Biochemist: The target is a DUF5348 domain-containing protein from Eubacteriales.
Target sequence: MKKALQIEYEPERDRLTLDGWDIHCGQPLEVLLPDQLNGGTWREISIEYSYAKGWYIPGHQEVNPIGLWAREREV
Starting antibody Fv, heavy chain (H:) and light chain (L:), each numbered sequentially: VH: EVQLVQSGAEVKKPGESLKISCKGSGYTFTDYDIHWVRQAPGQRLEWMGSIDTDDGAPAYNQKFKDRFVFSLDTSVSTAYLQISSLKAEDTAVYYCARQNNQFLLYWGQGTTVTVSS VL: DIQMTQSPSSVSASVGDRVTITCSASQGIGFRLNWYQQKPGKAPKLLIYHVNNLLSGVPSRFSGSGSGTDFTLTISSLQPEDFATYYCQYLYEDLATFGGGTKLEIK

Computed backbone of the complex, before any changes:
Amino acid sequence: MKKALQIEYEPERDRLTLDGWDIHCGQPLEVLLPDQLNGGTWREISIEYSYAKGWYIPGHQEVNPIGLWAREREV
Amino acid sequence: EVQLVQSGAEVKKPGESLKISCKGSGYTFTDYDIHWVRQAPGQRLEWMGSIDTDDGAPAYNQKFKDRFVFSLDTSVSTAYLQISSLKAEDTAVYYCARQNNQFLLYWGQGTTVTVSS
Amino acid sequence: DIQMTQSPSSVSASVGDRVTITCSASQGIGFRLNWYQQKPGKAPKLLIYHVNNLLSGVPSRFSGSGSGTDFTLTISSLQPEDFATYYCQYLYEDLATFGGGTKLEIK
């Protein structure tokens, strides 16, 4: 199982990072999304950017990517 | 270093016009929207609107849809606020600010406008 | 569309006091709530973004909390340099709204 880390954000660079590496738009990640039963569910997602929405997860715009538990997808 | 530098203070009479500049430096100007915020003496902050620095599309607070025009000159990394038909109630400090990820991190120093007879 | 109601409008407190400022949105805004500090004659300064993220260089006595419609800025031990007006702010999709502000005066 890949190590899970929290997504960090660098306000001055306006960049999300995982384990010190920049997260790119469209990069596949697994993130722990909150759910009602088990403290969350791991989902494969990508993170996108727009000026109107900032950094966001398509289909999960109520979830802030900053601080979310994430891991690289197993290939 | 990211900076927003605004044009200097203005003293005007009612009916005149003015144009405030906000020059961004230390970053790619067209990557981040510019917001305009007004503060009359002793009053709260008022959001006036924003301008998309990539395509020049403004979004105005309904209160400021008349007499206030946002524009850009991207060749010199500058946003402008134009106020026409000035009224005494336009006396205020006007700030520009750069949007980062849905917050305003960098602010100009403010431009004081005084409109008096 | 979204209105931000901030309370109290002013507060007097002593150095060392715990101060709490609240901000209510007219509808749910998720994490899209920011806090700014403004000292007289100066531009506002961002303190906290997205409810509870402290900007680098902001003292750890500042904290933010809340969800949905109700949000709080807390100063755990007031210092003399904390005299200022504090604003909450919603910002999403090119629209922004500031709260009415809370003026913090030291007694």
Every structure and every effect of a change discussed here is computed, inferred from how a structure prediction model scores the interface; nothing has been measured. Take H:Gln102→Ile/L:Phe31→Lys first, in CDR-H3 and CDR-L1. In what direction, if any, would the pair move binding to the target?

Structural biologist: Downward, and by a large margin, in the prediction. The template stays as it is. There, the H:Gln102 side chain hydrogen-bonds to the backbone of target Lys53, and L:Phe31 packs against target Glu62, Val63 and Asn64. With both changes, the model no longer places either residue with confidence. Losing the aromatic ring at L:31 may contribute, but the pair can't be separated.

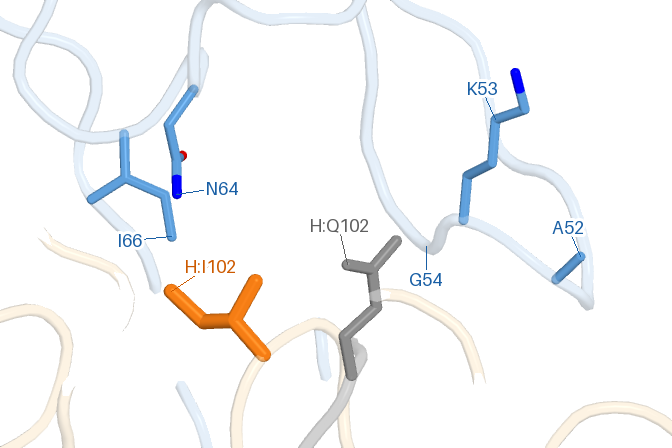
Close-up of H:Gln102→Ile, old side chain gray and new one orange, with target residues Ala52, Lys53, Gly54, Asn64 and Ile66 in blue. Only one of the repeated predictions is pictured each time, with dashes for its possible hydrogen bonds; the text follows the consensus of the predictions, so the two can differ.

Biochemist: Next, H:Asp31→Gly/L:Gly30→Lys, in CDR-H1 and CDR-L1. Would this variant hurt the binder's predicted grip on the target?

Structural biologist: No, predicted binding holds about steady, so the template is kept. H:Asp31 makes only slight contact with target Tyr51, and so does the glycine. L:Lys30 does gain packing on target Glu62, where opposite charges should be compatible, yet the prediction shows no clear benefit.

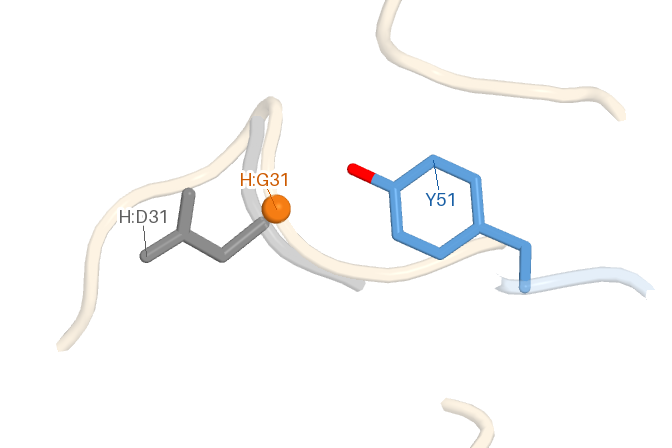
Close-up of H:Asp31→Gly beside target Tyr51.

Biochemist: Had the designers chosen H:Asp33→Ala/L:Val51→Ile, in CDR-H1 and CDR-L2, would the binder be expected to hold on more firmly?

Structural biologist: Yes, more firmly, by the model's estimate, and both changes enter the template. H:Asp33 only grazes target Tyr51, whereas H:Ala33 packs against it. A small, uncharged side chain probably sits more easily beside that ring than an acid does. L:51 has no steady target contact before or after, so its share is unknown.

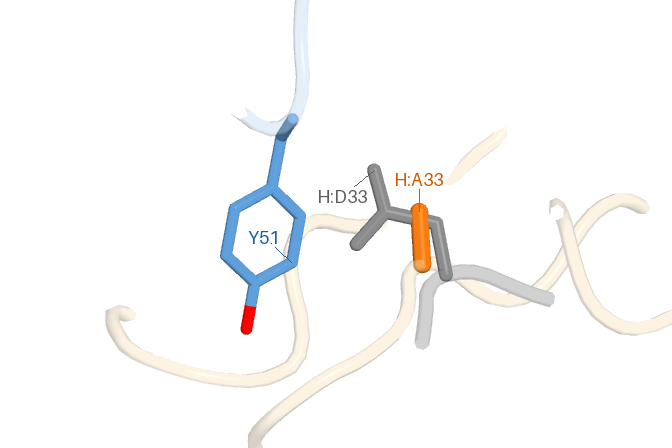
Close-up of H:Asp33→Ala beside target Tyr51.

Biochemist: L:Phe31→Leu/L:Arg32→Leu alters two neighbors in CDR-L1. What is the expected affinity change?

Structural biologist: A large decrease is predicted, and the template doesn't change. L:Phe31 packs on target Glu62, Val63 and Asn64, while the L:Arg32 side chain hydrogen-bonds to the backbone of Gln61. Neither leucine is placed with confidence. Leucine can't make a side-chain hydrogen bond and has no aromatic ring, which plausibly matters here, though we can't say which change costs more.

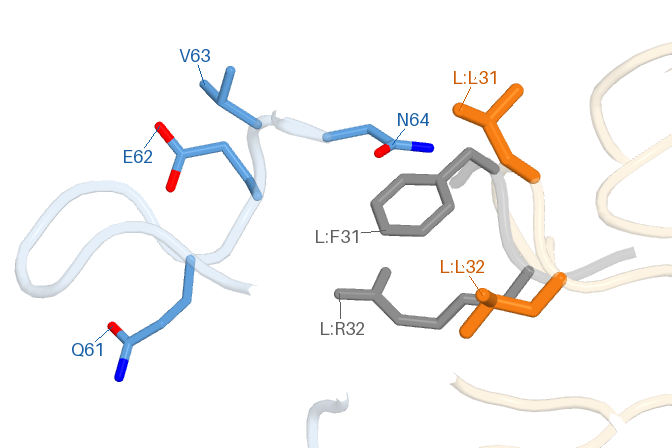
Close-up of L:Phe31→Leu/L:Arg32→Leu with target residues Gln61, Glu62, Val63 and Asn64.

Biochemist: Now H:Asp52→Glu/H:Asn100→Thr, in CDR-H2 and CDR-H3. Is this variant predicted to bind the target less well than the template?

Structural biologist: No; better binding is predicted, and both changes are carried forward. H:Glu52 keeps the packing on target Tyr51 that H:Asp52 had. H:Asn100 gives up a side-chain hydrogen bond to the backbone of Pro11, and H:Thr100 packs on Asp14 instead. Elsewhere, H:Tyr106 gains a hydrogen bond to the backbone of Glu12, and L:Tyr92 gains one to Gln61. Those gains may explain the improvement, but neither change is isolated.

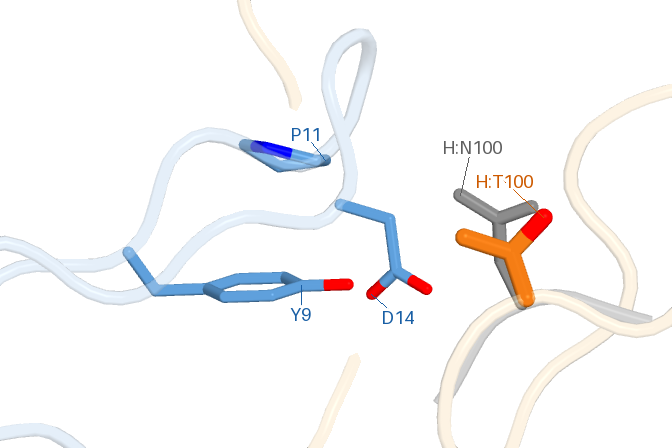
Close-up of H:Asn100→Thr with target residues Tyr9, Pro11 and Asp14.

Biochemist: Does H:Phe103→Ile/L:Glu93→Ile, in CDR-H3 and CDR-L3, cost us anything in predicted binding?

Structural biologist: Yes, some binding is lost in the prediction, so the template stands. H:Phe103 packs on target Tyr9; H:Ile103 has no steady contact. L:Ile93 keeps its backbone pairing with Ala52 and still packs on the target's Lys53. The loss of ring-to-ring packing at H:103 is the more visible difference, though both changes were made together.

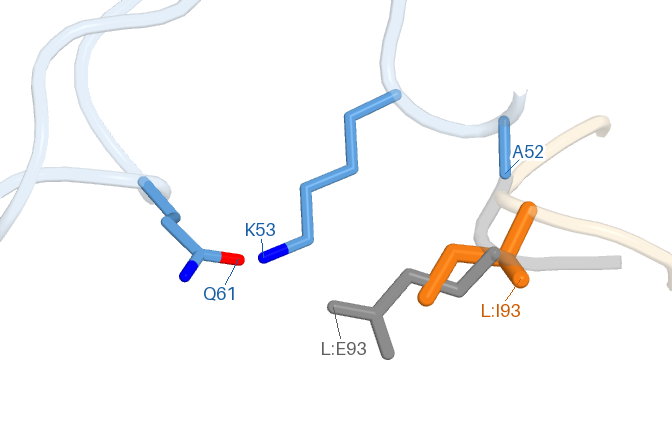
Close-up of L:Glu93→Ile with target residues Ala52, Lys53 and Gln61.

Biochemist: H:Tyr32→His/L:Tyr92→Lys replaces a tyrosine in CDR-H1 and another in CDR-L3. Which way does predicted binding go, if it moves?

Structural biologist: Downward, the model predicts, and the template remains. H:Tyr32 packs on and hydrogen-bonds to target Asp14; H:His32 makes only light contact there. L:Tyr92 packs on the target's Lys53 and hydrogen-bonds to Gln61, and L:Lys92 keeps neither. A lysine facing a lysine is probably unfavorable. L:Arg32 gains a salt bridge with Glu62, which evidently doesn't compensate.

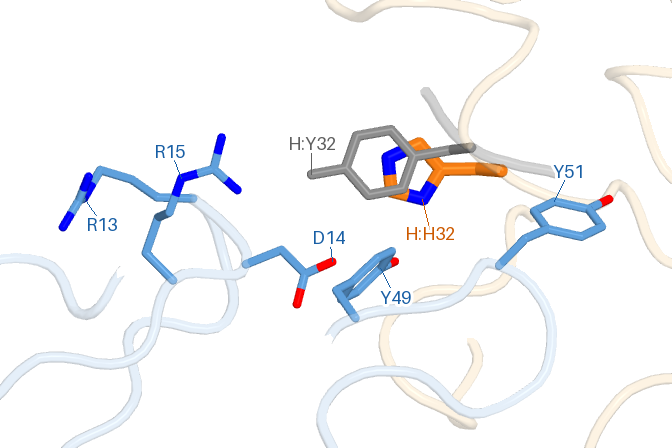
Close-up of H:Tyr32→His with target residues Arg13, Asp14, Arg15, Tyr49 and Tyr51.

Biochemist: Staying in CDR-L3, would L:Tyr92→Asp/L:Glu93→Phe hurt the predicted grip?

Structural biologist: Yes, it is predicted to weaken binding, and neither change is kept. L:Asp92 loses the tyrosine's packing on the target's Lys53 and its hydrogen bond to Gln61. L:Phe93 packs on Tyr51 and Ala52 but gives up the backbone pairing with Ala52. Aspartate has no ring to replace the tyrosine's, a likely part of the problem, but the two effects are tangled.

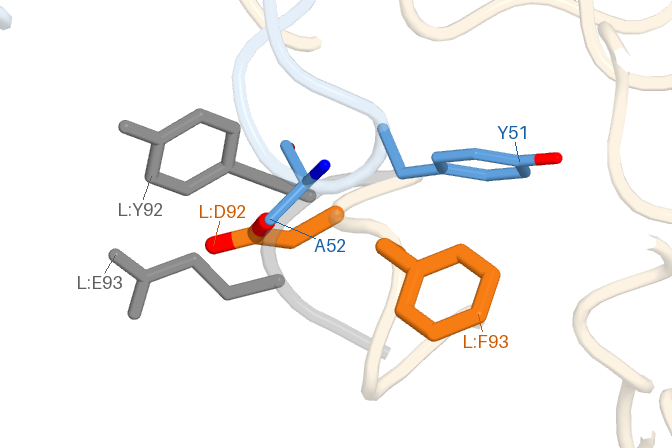
Close-up of L:Tyr92→Asp/L:Glu93→Phe, the old binder laid onto the new pose, with target residues Tyr51 and Ala52.

Biochemist: L:Asn53→Lys is a single change in CDR-L2. Had it been chosen, would the binder be expected to hold more firmly?

Structural biologist: Yes, more firmly, as modelled, and it joins the template. L:Asn53 has no steady target contact, while L:Lys53 packs on target Ile66. The longer side chain, much of it hydrocarbon, probably reaches a surface the asparagine can't. L:Glu93 also forms a salt bridge with the target's own Lys53.

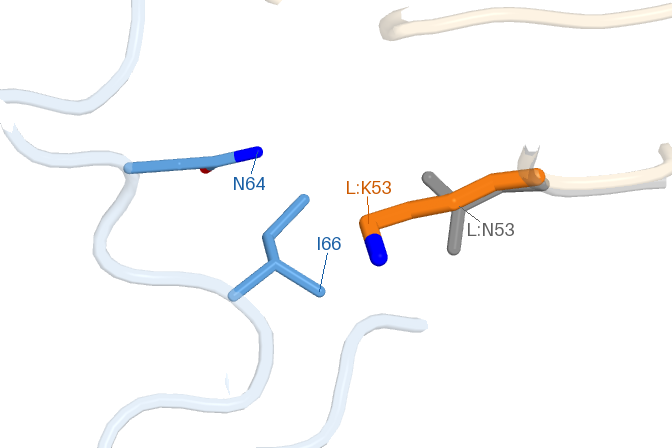
Close-up of L:Asn53→Lys with target residues Asn64 and Ile66.

Biochemist: What affinity change is expected for H:Glu52→Tyr/H:Tyr106→Leu, in CDR-H2 and CDR-H3?

Structural biologist: A large decrease, by prediction; the template is unchanged. H:Tyr52 still packs on target Tyr51, as H:Glu52 does. H:Leu106 can't replace the tyrosine's hydrogen bond to the backbone of Glu12. H:Gln99 also loses its hydrogen bond to the backbone of Tyr51. The lost polar contacts may matter, but the pair leaves the blame unassigned.

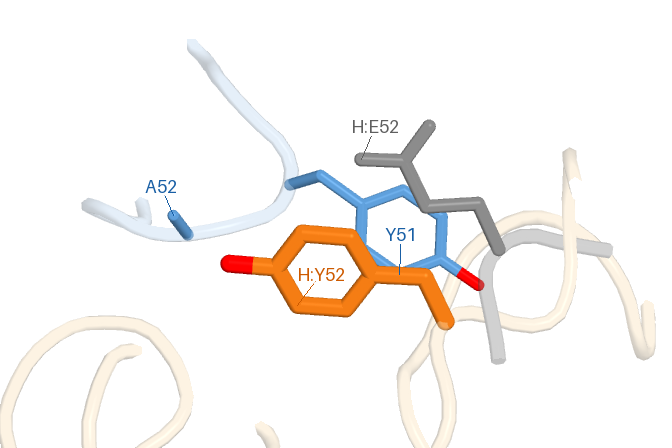
Close-up of H:Glu52→Tyr with target residues Tyr51 and Ala52.

Biochemist: L:Tyr49→Ser sits in the light-chain framework. Is it predicted to bind less well than the template?

Structural biologist: Yes, much weaker binding is predicted, so the tyrosine stays. It packs on target Tyr9 and Pro11, and L:Ser49 scarcely meets either. The small side chain presumably leaves that surface uncovered. H:Asn101 gains hydrogen bonds to Tyr9 and Asp14, but they don't rescue the prediction. Here the change stands alone, so the loss belongs to this position.

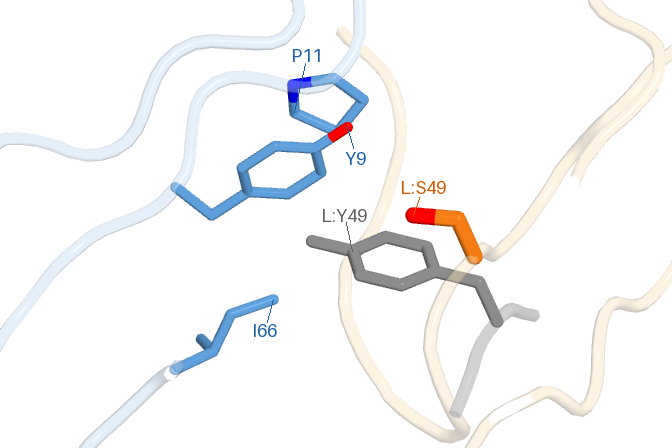
Close-up of L:Tyr49→Ser with target residues Tyr9, Pro11 and Ile66.

Biochemist: Does L:Gly30→Ala, in CDR-L1, cost any predicted binding?

Structural biologist: No cost; predicted binding holds about level, and the template keeps its glycine. L:Ala30 gains packing on target Glu62 where L:Gly30 has no steady contact. One extra methyl group at this spot seems to add little.

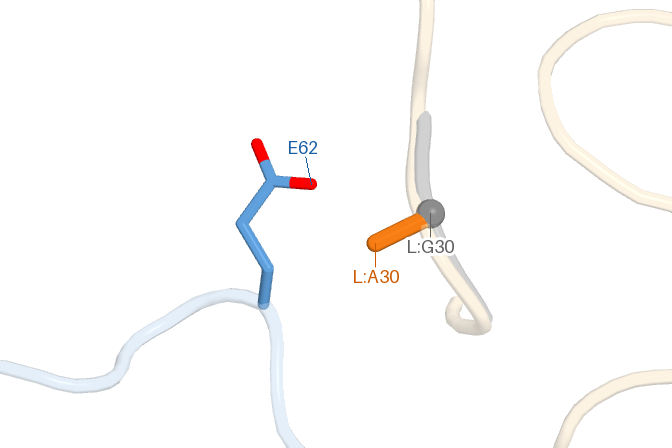
Close-up of L:Gly30→Ala beside target Glu62.

Biochemist: Back to CDR-H3 with H:Thr100→Asp. In what direction would that move predicted binding?

Structural biologist: Sharply downward, according to the model, so threonine is retained. H:Thr100 packs on target Asp14, while H:Asp100 touches it only lightly. Two acids side by side would be expected to repel. H:Leu105 also loses its packing on Pro11.

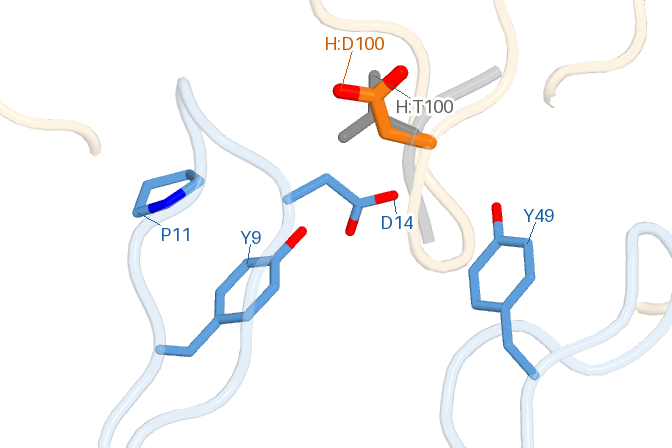
Close-up of H:Thr100→Asp with target residues Tyr9, Pro11, Asp14 and Tyr49.

Biochemist: And H:Phe103→Ala, made alone in the same loop: would it hurt the predicted grip?

Structural biologist: Yes, it is predicted to weaken binding, and the template keeps the phenylalanine. Its packing on target Tyr9 disappears, since alanine is too small to replace the ring. H:Gln102 also loses a hydrogen bond to the backbone of Trp55. This single change suggests that H:103 matters in its own right.

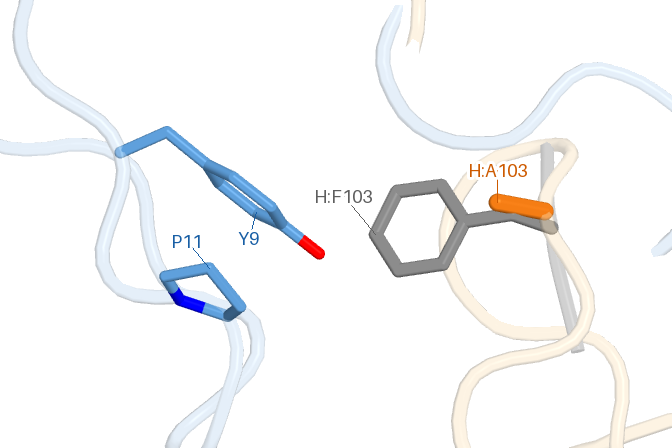
Close-up of H:Phe103→Ala with target residues Tyr9 and Pro11.

Biochemist: L:Tyr92→Phe removes just a hydroxyl in CDR-L3. Would the binder be expected to hold more firmly with it?

Structural biologist: No, about as firmly as before, the model suggests, and the tyrosine is kept. L:Phe92 loses the hydrogen bond to target Gln61 but still packs on the target's Lys53. The ring therefore seems to matter more than the hydroxyl.

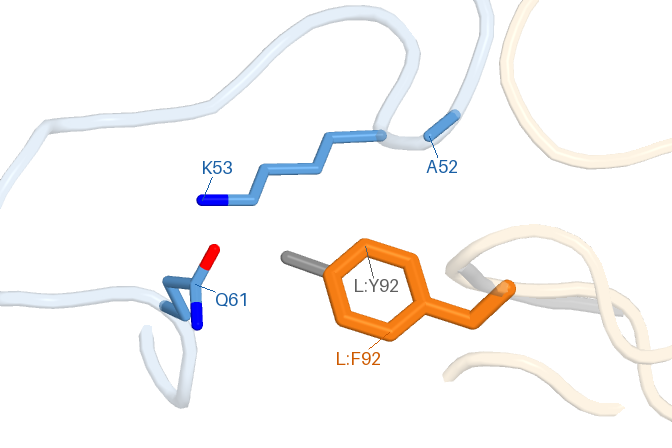
Close-up of L:Tyr92→Phe with target residues Ala52, Lys53 and Gln61.

Biochemist: What affinity change would you expect from H:Gln102→Thr/L:Glu93→Asp, in CDR-H3 and CDR-L3?

Structural biologist: An increase is predicted, and both changes move into the template. H:Thr102 packs on the target's Lys53 but loses the glutamine's hydrogen bonds to the backbone of Lys53 and Trp55. L:Asp93 keeps the backbone pairing with Ala52 and the packing on Lys53, though not the salt bridge. H:Asn101 gains hydrogen bonds to Tyr9 and Asp14. With contacts both won and lost, the reason for the gain isn't clear.

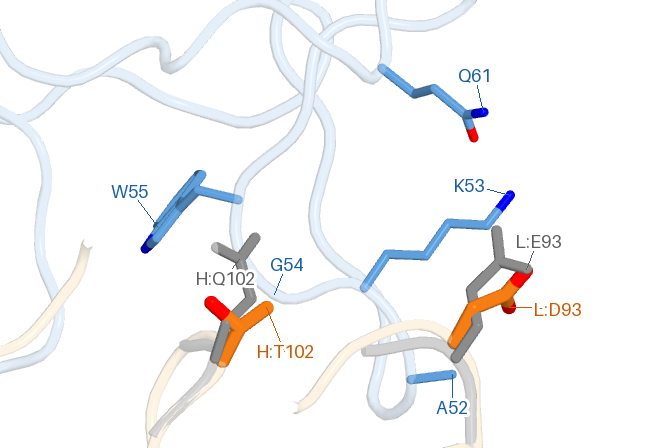
Close-up of H:Gln102→Thr/L:Glu93→Asp with target residues Ala52, Lys53, Gly54, Trp55 and Gln61.

Biochemist: Consider H:Phe103→Trp/H:Tyr106→Phe, both in CDR-H3. Is poorer binding than the template's predicted?

Structural biologist: Yes, far weaker binding is predicted, and the template stands. H:Trp103 still packs on target Tyr9, as the phenylalanine does. H:Tyr106 makes only slight contact with Glu12, and H:Phe106 makes none that is steady. H:Ala33 loses its packing on Tyr51, and H:Asn101 its hydrogen bond to Tyr9. Trp's extra bulk may disturb the loop, but the pair doesn't settle it.

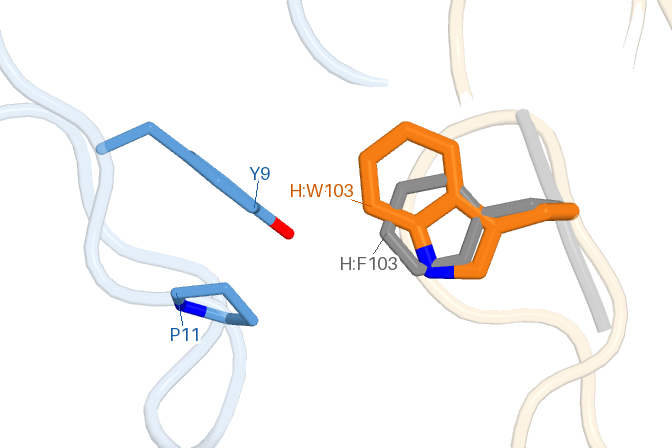
Close-up of H:Phe103→Trp with target residues Tyr9 and Pro11.

Biochemist: Which design comes out strongest overall?

Structural biologist: The one carrying H:Gln102→Thr/L:Glu93→Asp on top of the earlier kept changes. It is predicted to bind far better than the starting Fv, though whether it binds at all is untested.
Final sequences: VH: EVQLVQSGAEVKKPGESLKISCKGSGYTFTDYAIHWVRQAPGQRLEWMGSIETDDGAPAYNQKFKDRFVFSLDTSVSTAYLQISSLKAEDTAVYYCARQTNTFLLYWGQGTTVTVSS VL: DIQMTQSPSSVSASVGDRVTITCSASQGIGFRLNWYQQKPGKAPKLLIYHINKLLSGVPSRFSGSGSGTDFTLTISSLQPEDFATYYCQYLYDDLATFGGGTKLEIK

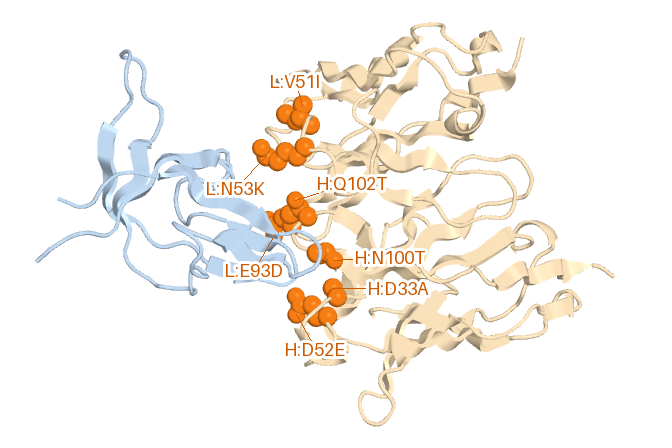
The whole final complex, target pale blue and binder pale orange, with the side chains that differ from the start shown as orange spheres.

Biochemist: So what does this target want from a binder?

Structural biologist: The predictions favor aromatic side chains against the target's Tyr9 and Pro11 surface. L:Tyr49 and H:Phe103 have the clearest support, because removing either ring alone lowers predicted binding. At L:92, keep a ring over the target's Lys53; phenylalanine does about as well as tyrosine.

Beside target Asp14, H:100 favors a small, uncharged threonine over an acid. Near Tyr51, alanine at H:33 looks helpful, though it was tested only with another change. L:53 favors a lysine long enough to reach Ile66.

Other lessons are less certain because changes came together. Keep L:Phe31 and L:Arg32 along the Gln61 to Asn64 stretch, and H:Tyr32 near Asp14. An acid at L:93 looks preferable to isoleucine or phenylalanine, and threonine is acceptable at H:102. Leave H:Tyr106 alone, since both pairs that altered it did far worse in the predictions.

L:30 is forgiving. Above all, avoid stripping the rings from the Tyr9 surface or placing an acid at H:100. And don't simply count contacts: several variants gained some and still came out worse in the predictions.